How does an antibody grip a surface that mixes oily side chains with charged ones? This site on a bacterial NIPSNAP domain-containing protein is mostly helical, with phenylalanines, methionines and small aliphatic residues set among glutamates, glutamines and a lysine. Covering nonpolar surface is generally favorable, but any polar group buried along with it needs a partner to replace water.

Target sequence: MLTERLTFRAKYGHGDELVALFKEMFASVAAQQGVVGARIYTDATGPMFSVINEMDFVDRAAYASAFSSENEMYAEPEFQAWFARMQAITESGERQLLNMEKLA

Starting antibody Fv: VH: EVQLVESGGGLVQPGGSLRLSCAASGFTSKFAIMSWVRQAPGKGLEWVASIYVYNGNTDYADSVKGRFTISADTSKNTAYLQMNSLRAEDTAVYYCARDGLFPGSGGLWGQGTLVTVSS VL: DIQMTQSPSSLSASVGDRVTITCRASQDIIFFLAWYQQKPGKAPKLLIYSADLLQSGVPSRFSGSGSGTDFTLTISSLQPEDFATYYCQQQYNLRRTFGQGTKVEIK

All structures and binding outcomes here are computed predictions, not measurements. Numbering is sequential along each chain; binder residues are marked VH or VL, and all others belong to the target. Each step mutates the baseline, the best design so far.

## Step 1: VH G100H, VL L94N

Are VH G100H and VL L94N predicted to strengthen the hold on the target?

Result: No, predicted binding gets weaker, and the baseline stays.

VH His100 finds no stable contact where glycine grazed Ser28 and Glu78, and VL Asn94 gains only a slight touch on Ala31 and Gln33. VH Leu101 loses Met73, while VH Phe102 trades Trp82 for Met73 and Glu76. Adding a side chain may therefore disturb CDR-H3.

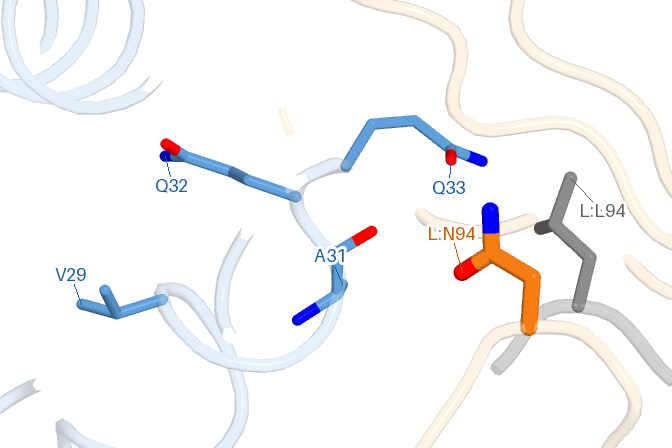
VL L94N near Ala31 and Gln33, with the old side chain gray, the new one orange and target residues blue. Dashes in these pictures mark polar contacts in a single prediction; the description keeps to bonds found in a majority of the models.

## Step 2: VH F102L, VL Y49F

Would swapping the baseline for the VH F102L, VL Y49F variant improve our predicted hit?

Result: No, it is a lateral change in predicted binding, and neither mutation is kept.

VH Phe102 in CDR-H3 lies against Glu24, Met25, Glu78, Phe79 and Trp82; leucine retains only Glu78. Framework residue VL 49 loses a faint contact with Glu24. The contacts do not explain why so much lost packing costs so little.

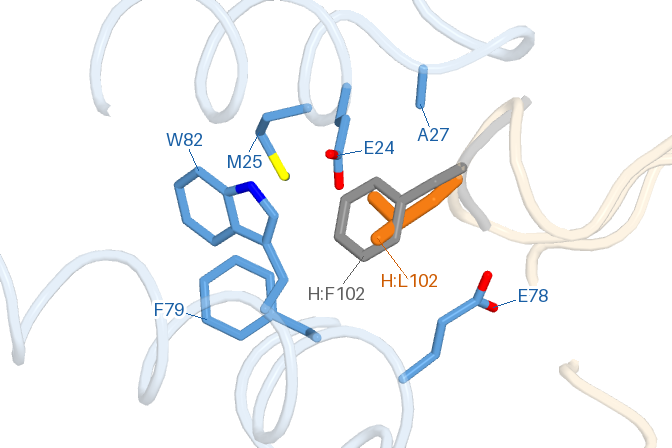
VH F102L with target Glu24, Met25, Glu78, Phe79 and Trp82.

## Step 3: VL F31Y, F32W

Is the VL F31Y, F32W variant predicted to bind more tightly than the baseline?

Result: Yes, it is predicted to bind more tightly and becomes the baseline.

In CDR-L1, both phenylalanines leaned on Phe26. Now VL Tyr31 meets Lys23, while VL Trp32 keeps Ala30 and adds Ala27 and Val35. VH Tyr52 also gains Val29. The broad indole plausibly covers these small nonpolar residues better, though either mutation could be responsible.

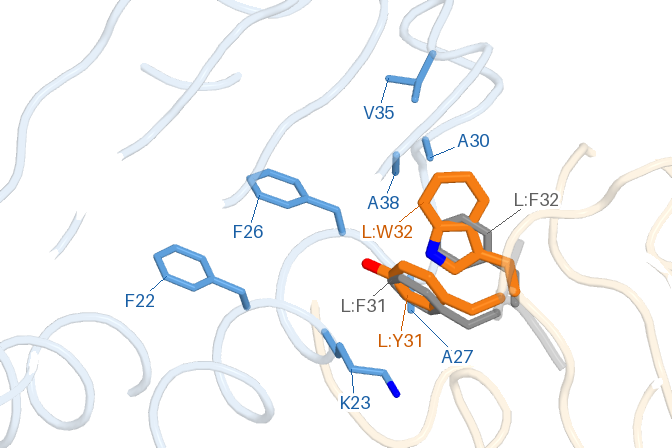
VL F31Y and F32W with target Lys23, Phe26, Ala27, Ala30 and Val35.

## Step 4: VH N57D, G107T

In which direction do VH N57D and G107T push predicted binding?

Result: Nowhere; the prediction stays about level, and the baseline stands.

In CDR-H2, the hydrogen bond from VH Asn57 to Gln32 fades to a marginal contact with aspartate. VH 107 in CDR-H3 has no lasting target contact either way. That bond appears dispensable.

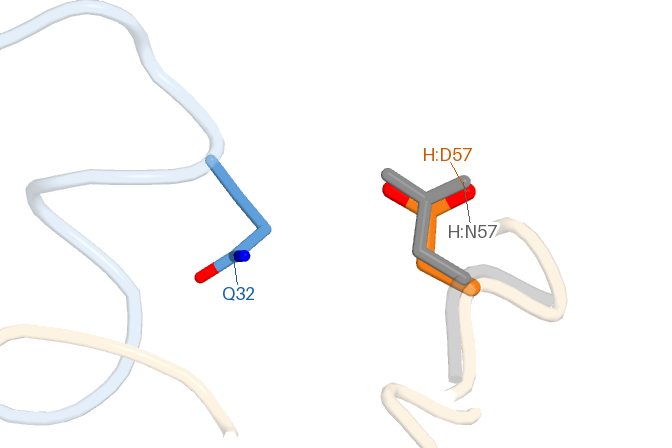
VH N57D beside target Gln32.

## Step 5: VH F31I, VL D52E, L94G

Do VH F31I, VL D52E and VL L94G strengthen the modelled grip?

Result: No, predicted binding gets far weaker, so all are dropped.

In the baseline, VH Phe31 rests on Glu72, Met73 and Glu76, VL Asp52 forms a salt bridge with Lys23, and VL Leu94 contacts Gln32. The variant cannot be placed reliably. Disturbing separate patches at once may be too much, but no single cause can be picked out.

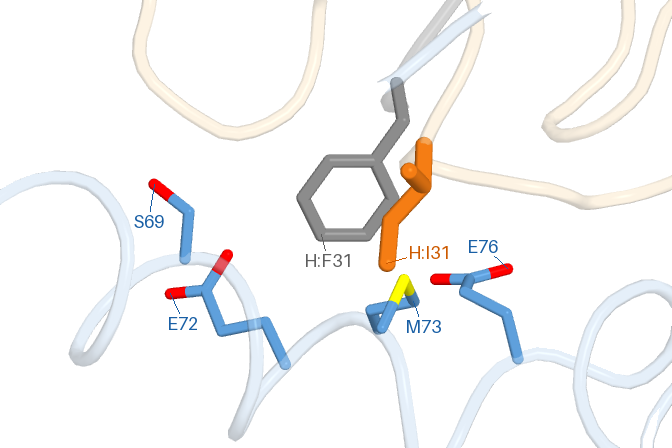
VH F31I with target Ser69, Glu72, Met73 and Glu76.

## Step 6: VH Y52N, S105T

Would adopting VH Y52N and S105T improve our predicted hit?

Result: No, it is a predicted setback, and the baseline remains.

VH Tyr52 in CDR-H2 covers Val29 and Gln32, whereas the smaller asparagine hardly reaches Gln32. VH Thr105 gains packing against Glu78, but hydrogen bonds from VH Asn57 to Gln32 and from the VH Leu101 backbone to Glu78 disappear. Lost ring coverage and lost bonds may both contribute.

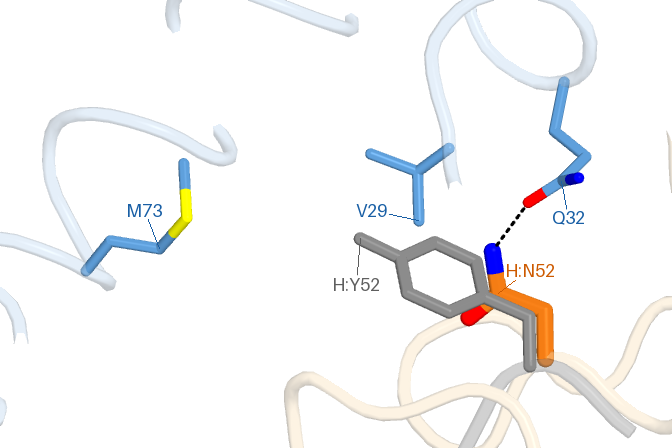
VH Y52N with target Val29, Gln32 and Met73.

## Step 7: VH F102Q, VL Y31E, N93Y

Is a variant with VH F102Q, VL Y31E and VL N93Y expected to bind more tightly?

Result: No; computed binding is far weaker, and the variant is discarded.

No trustworthy arrangement emerges. Polar side chains replace the rings of VH Phe102, beside Met25, Phe79 and Trp82, and VL Tyr31, beside Lys23, which could sacrifice nonpolar packing. VL Asn93 in CDR-L3 had only brushed Ala31.

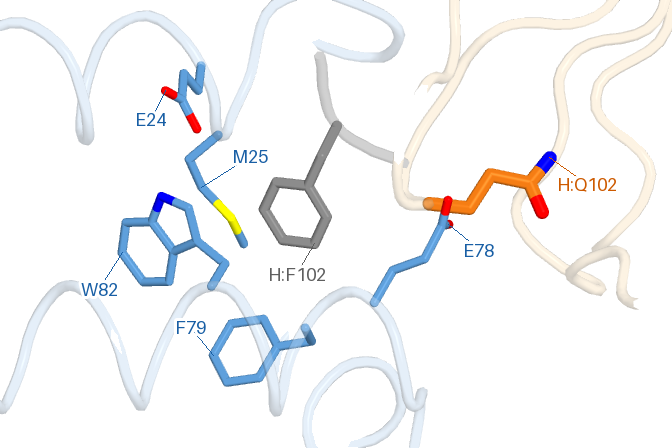
VH F102Q, laid onto the earlier design's pose, with target Met25, Phe79 and Trp82.

## Step 8: VL L53S, Y92N, N93Y

Which way do VL L53S, Y92N and N93Y move predicted binding?

Result: Upward in the prediction, and all three enter the baseline.

VL Tyr93 reaches Val29 and Gln33, hydrogen-bonds to Gln33 and makes a backbone hydrogen bond with Gln32. Tyrosine, with both ring and hydroxyl, seems suited to this mixed patch. Meanwhile VL Ser53 gives up leucine's packing on Ala20, Lys23 and Glu24, and VL Asn92 loses tyrosine's bond to the Val35 backbone.

Elsewhere, VH Leu101 pairs backbone to backbone with Val29, and VL Tyr31 bonds to the Lys23 backbone, while VH Tyr52 and VH Asn57 release Gln32. The gain belongs to the combination.

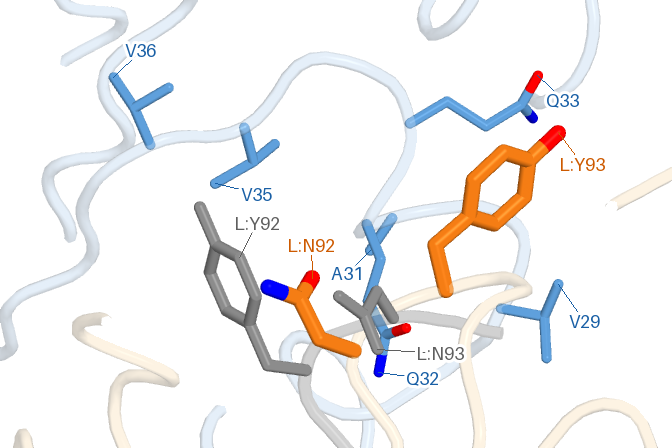
VL N93Y and Y92N with target Val29, Gln32, Gln33 and Val35.

## Step 9: VH Y52F, S105T

Are VH Y52F and S105T predicted to strengthen the hold?

Result: No, predicted binding gets much weaker, and the baseline is retained.

Lacking the hydroxyl, VH Phe52 leaves Val29 and just skims Gln32. VH Thr105 preserves serine's hydrogen bond to Glu78, but VH Leu101 loses its backbone pairing with Val29. The fit around Val29 seems sensitive even to conservative mutations. As in step 6, both positions change together, so neither is isolated.

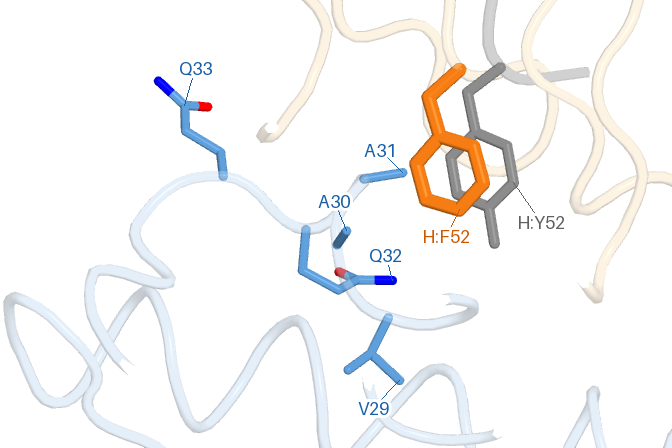
VH Y52F with target Val29, Gln32 and Gln33.

## Step 10: VH F31Y, Y52R

Would switching to VH F31Y and Y52R improve our modelled hit?

Result: No, it is a large predicted setback, and neither is kept.

VH Phe31 in CDR-H1 acquires a hydroxyl near Glu72, Met73 and Glu76, while a flexible, charged arginine replaces the ring on Val29. Charge against valine is a plausible cost, but the variant's placement is too uncertain to tell.

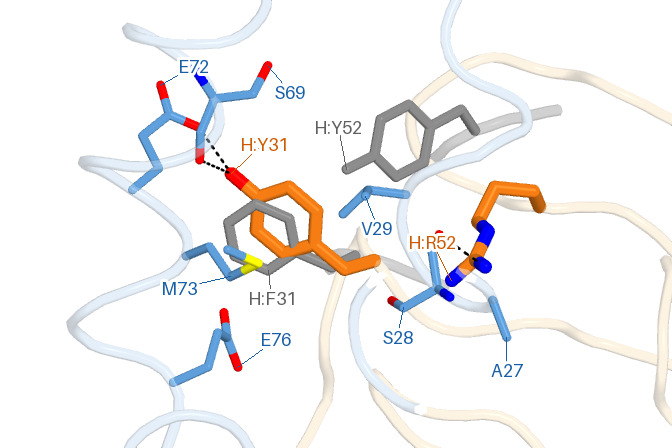
VH F31Y and Y52R with target Val29, Glu72, Met73 and Glu76.

## Step 11: VL Y31F, W32F

Does the VL Y31F, W32F variant bind more tightly in the prediction?

Result: No; predicted binding is far weaker, so the baseline holds.

This reverses step 3. In the current baseline, VL Tyr31 hydrogen-bonds to the backbone of Lys23 and Ala27, and VL Trp32 to that of Phe26. The phenylalanines still find packing, on Phe26, Ala38 and Ala30, but cannot form those bonds. This suggests that the hydroxyl and indole NH matter alongside ring size.

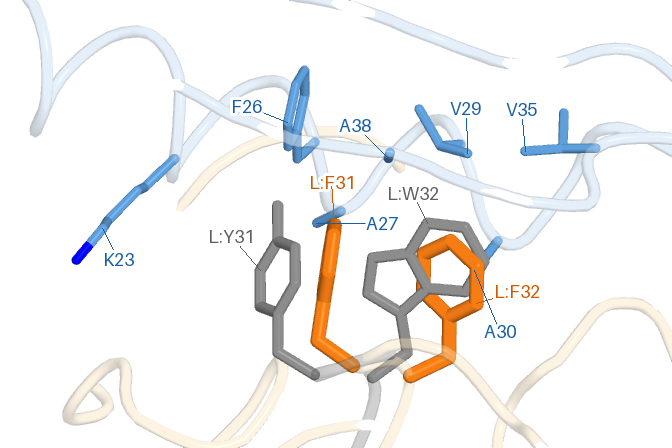
VL Y31F and W32F with target Lys23, Phe26, Ala27, Ala30 and Ala38.

## Step 12: VH L101F, VL W32L, Y93K

In which direction do VH L101F, VL W32L and VL Y93K push computed binding?

Result: Steeply downward in the prediction; none carries forward.

VH Phe101 adds packing on Met25, Glu76 and Glu78. However, VL Leu32 keeps only Ala27, VL Lys93 loses tyrosine's packing and hydrogen bonds, and VH Ile33 and VH Tyr52 leave Val29. These losses may outweigh anything the new ring offers.

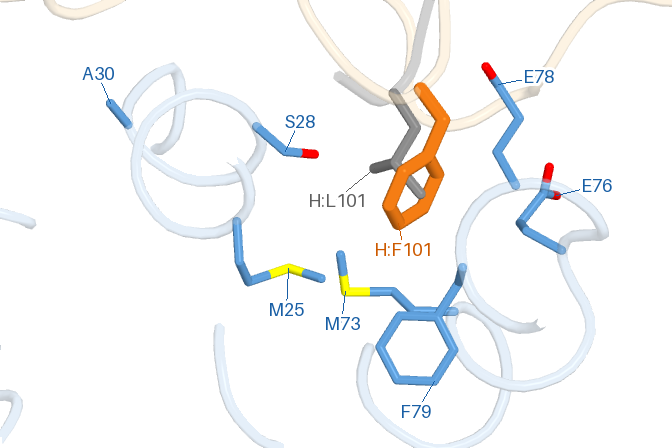
VH L101F with target Met25, Met73, Glu76, Glu78 and Phe79.

## Step 13: VH D99S, VL W32F, Y93N

Do VH D99S, VL W32F and VL Y93N strengthen the predicted grip?

Result: No, modelled binding gets far weaker, and the baseline stays.

VL Phe32 still meets Phe26 and Ala27 but lacks tryptophan's backbone bond and its reach to Gln32 and Val35. VL Asn93 makes no lasting contact, and VL Tyr31 loses Ala27. VH Ser99 in CDR-H3 gains only a glancing touch on Val29. The smaller VL side chains probably leave this stretch poorly covered.

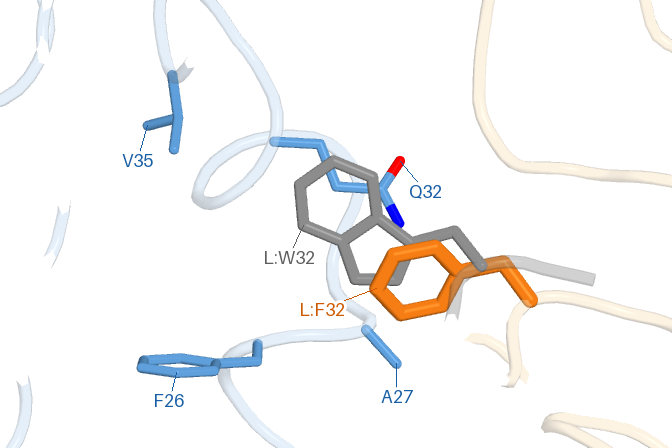
VL W32F with target Phe26, Ala27, Gln32 and Val35.

## Step 14: VH Y52E, N55D, VL I30V

Would taking VH Y52E, VH N55D and VL I30V improve our predicted hit?

Result: No, it is a severe predicted setback, and all are rejected.

In the baseline, VH Tyr52 covers Val29, VH Asn55 hydrogen-bonds to Gln33, and VL Ile30 sits on Gly37. The variant has no dependable pose. Its new CDR-H2 carboxylates may be costly to bury against an uncharged patch.

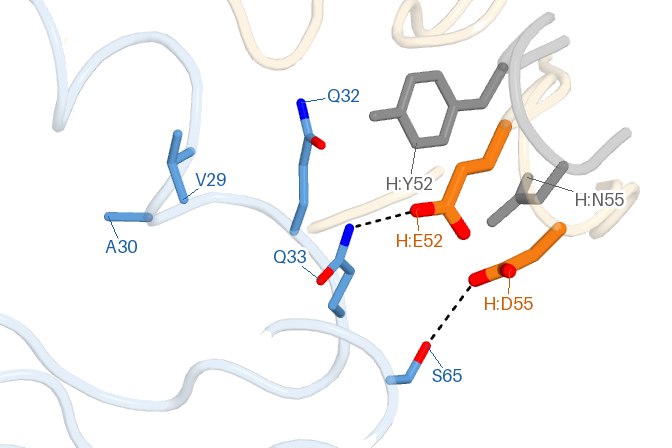
VH Y52E and N55D with target Val29, Gln32 and Gln33.

## Step 15: VH P103E, VL Y93S

Is the VH P103E, VL Y93S variant predicted to bind more tightly?

Result: No; predicted binding is much weaker, leaving the baseline in place.

VH Glu103 loses proline's contact with Ala27, and VL Ser93 loses tyrosine's hold on Val29, Gln32 and Gln33. The binder shifts, and the bonds from VH Leu101 to Val29 and VL Tyr31 to Lys23 vanish. A looser CDR-H3, the missing tyrosine or both could explain this.

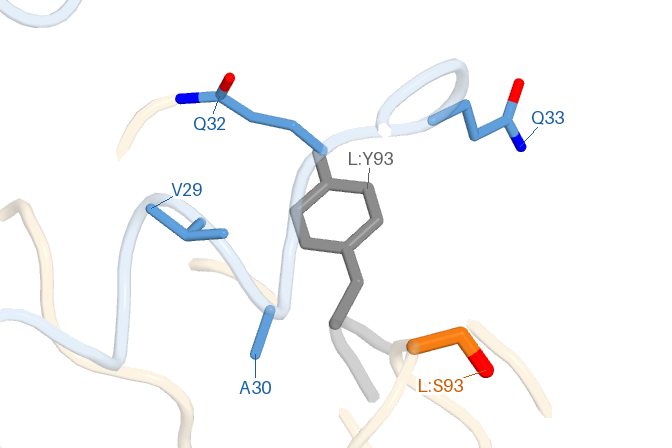
VL Y93S with target Val29, Gln32 and Gln33.

## Step 16: VH Y54I, VL Y31F, W32R

Which way do VH Y54I, VL Y31F and VL W32R send predicted binding?

Result: Sharply downward in the prediction, and none is adopted.

VH Tyr54 in CDR-H2 lies against Ser69 and Glu72 and hydrogen-bonds to the latter; isoleucine scarcely reaches Glu72. VL Phe31 keeps only Phe26, and VL Arg32 merely grazes Ala30. Each mutation removes both packing and hydrogen bonding, so all may contribute.

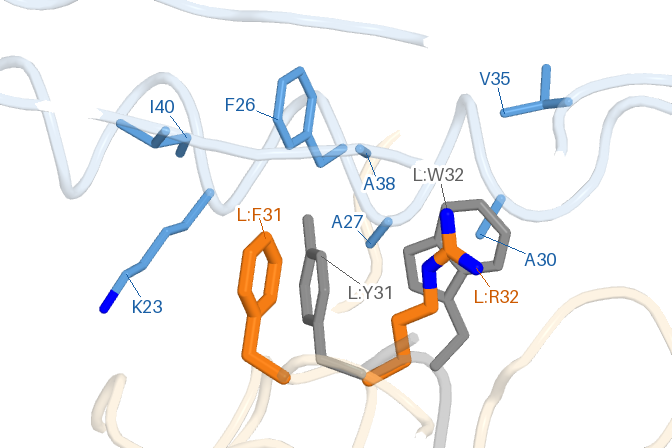
VL Y31F and W32R with target Lys23, Phe26, Ala27, Ala30 and Val35.

## What the target wants

The best design comes from step 8 and carries VL F31Y, F32W, L53S, Y92N and N93Y, with VH unchanged. It is predicted to bind far better than the start, through a confidently modelled interface.

Final design: VH: EVQLVESGGGLVQPGGSLRLSCAASGFTSKFAIMSWVRQAPGKGLEWVASIYVYNGNTDYADSVKGRFTISADTSKNTAYLQMNSLRAEDTAVYYCARDGLFPGSGGLWGQGTLVTVSS VL: DIQMTQSPSSLSASVGDRVTITCRASQDIIYWLAWYQQKPGKAPKLLIYSADSLQSGVPSRFSGSGSGTDFTLTISSLQPEDFATYYCQQQNYLRRTFGQGTKVEIK

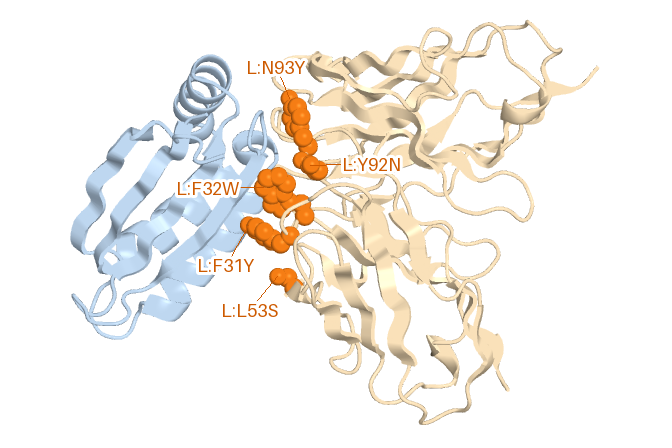
The whole final complex, with the target pale blue, the binder pale orange and side chains that differ from the start as orange spheres.

Along the target stretch from Lys23 to Val35, the predictions favor aromatic side chains that can also hydrogen-bond: VL Tyr31 and VL Trp32 against the helix backbone, and VL Tyr93 against Val29 and Gln33. They also favor preserving the fit around Val29, including VH Tyr52 and the VH Leu101 backbone.

On the acidic side, the favored design keeps VH Phe31 and VH Tyr54 for packing, with VH Lys30 pairing with Glu72, VH Ser29 with Glu76 and VH Ser105 with Glu78. Nonpolar VH Leu101 and VH Phe102 cover the patch of Met73, Phe79 and Trp82, although leucine appears tolerated at VH 102 in the starting design. VL Asp52 answers the charge of Lys23.

The predictions disfavor variants that shrink the hydrogen-bonding aromatics, strip their polar groups or replace them with charges. Because every step combines mutations, these preferences are firmer for groups of residues than for any one position.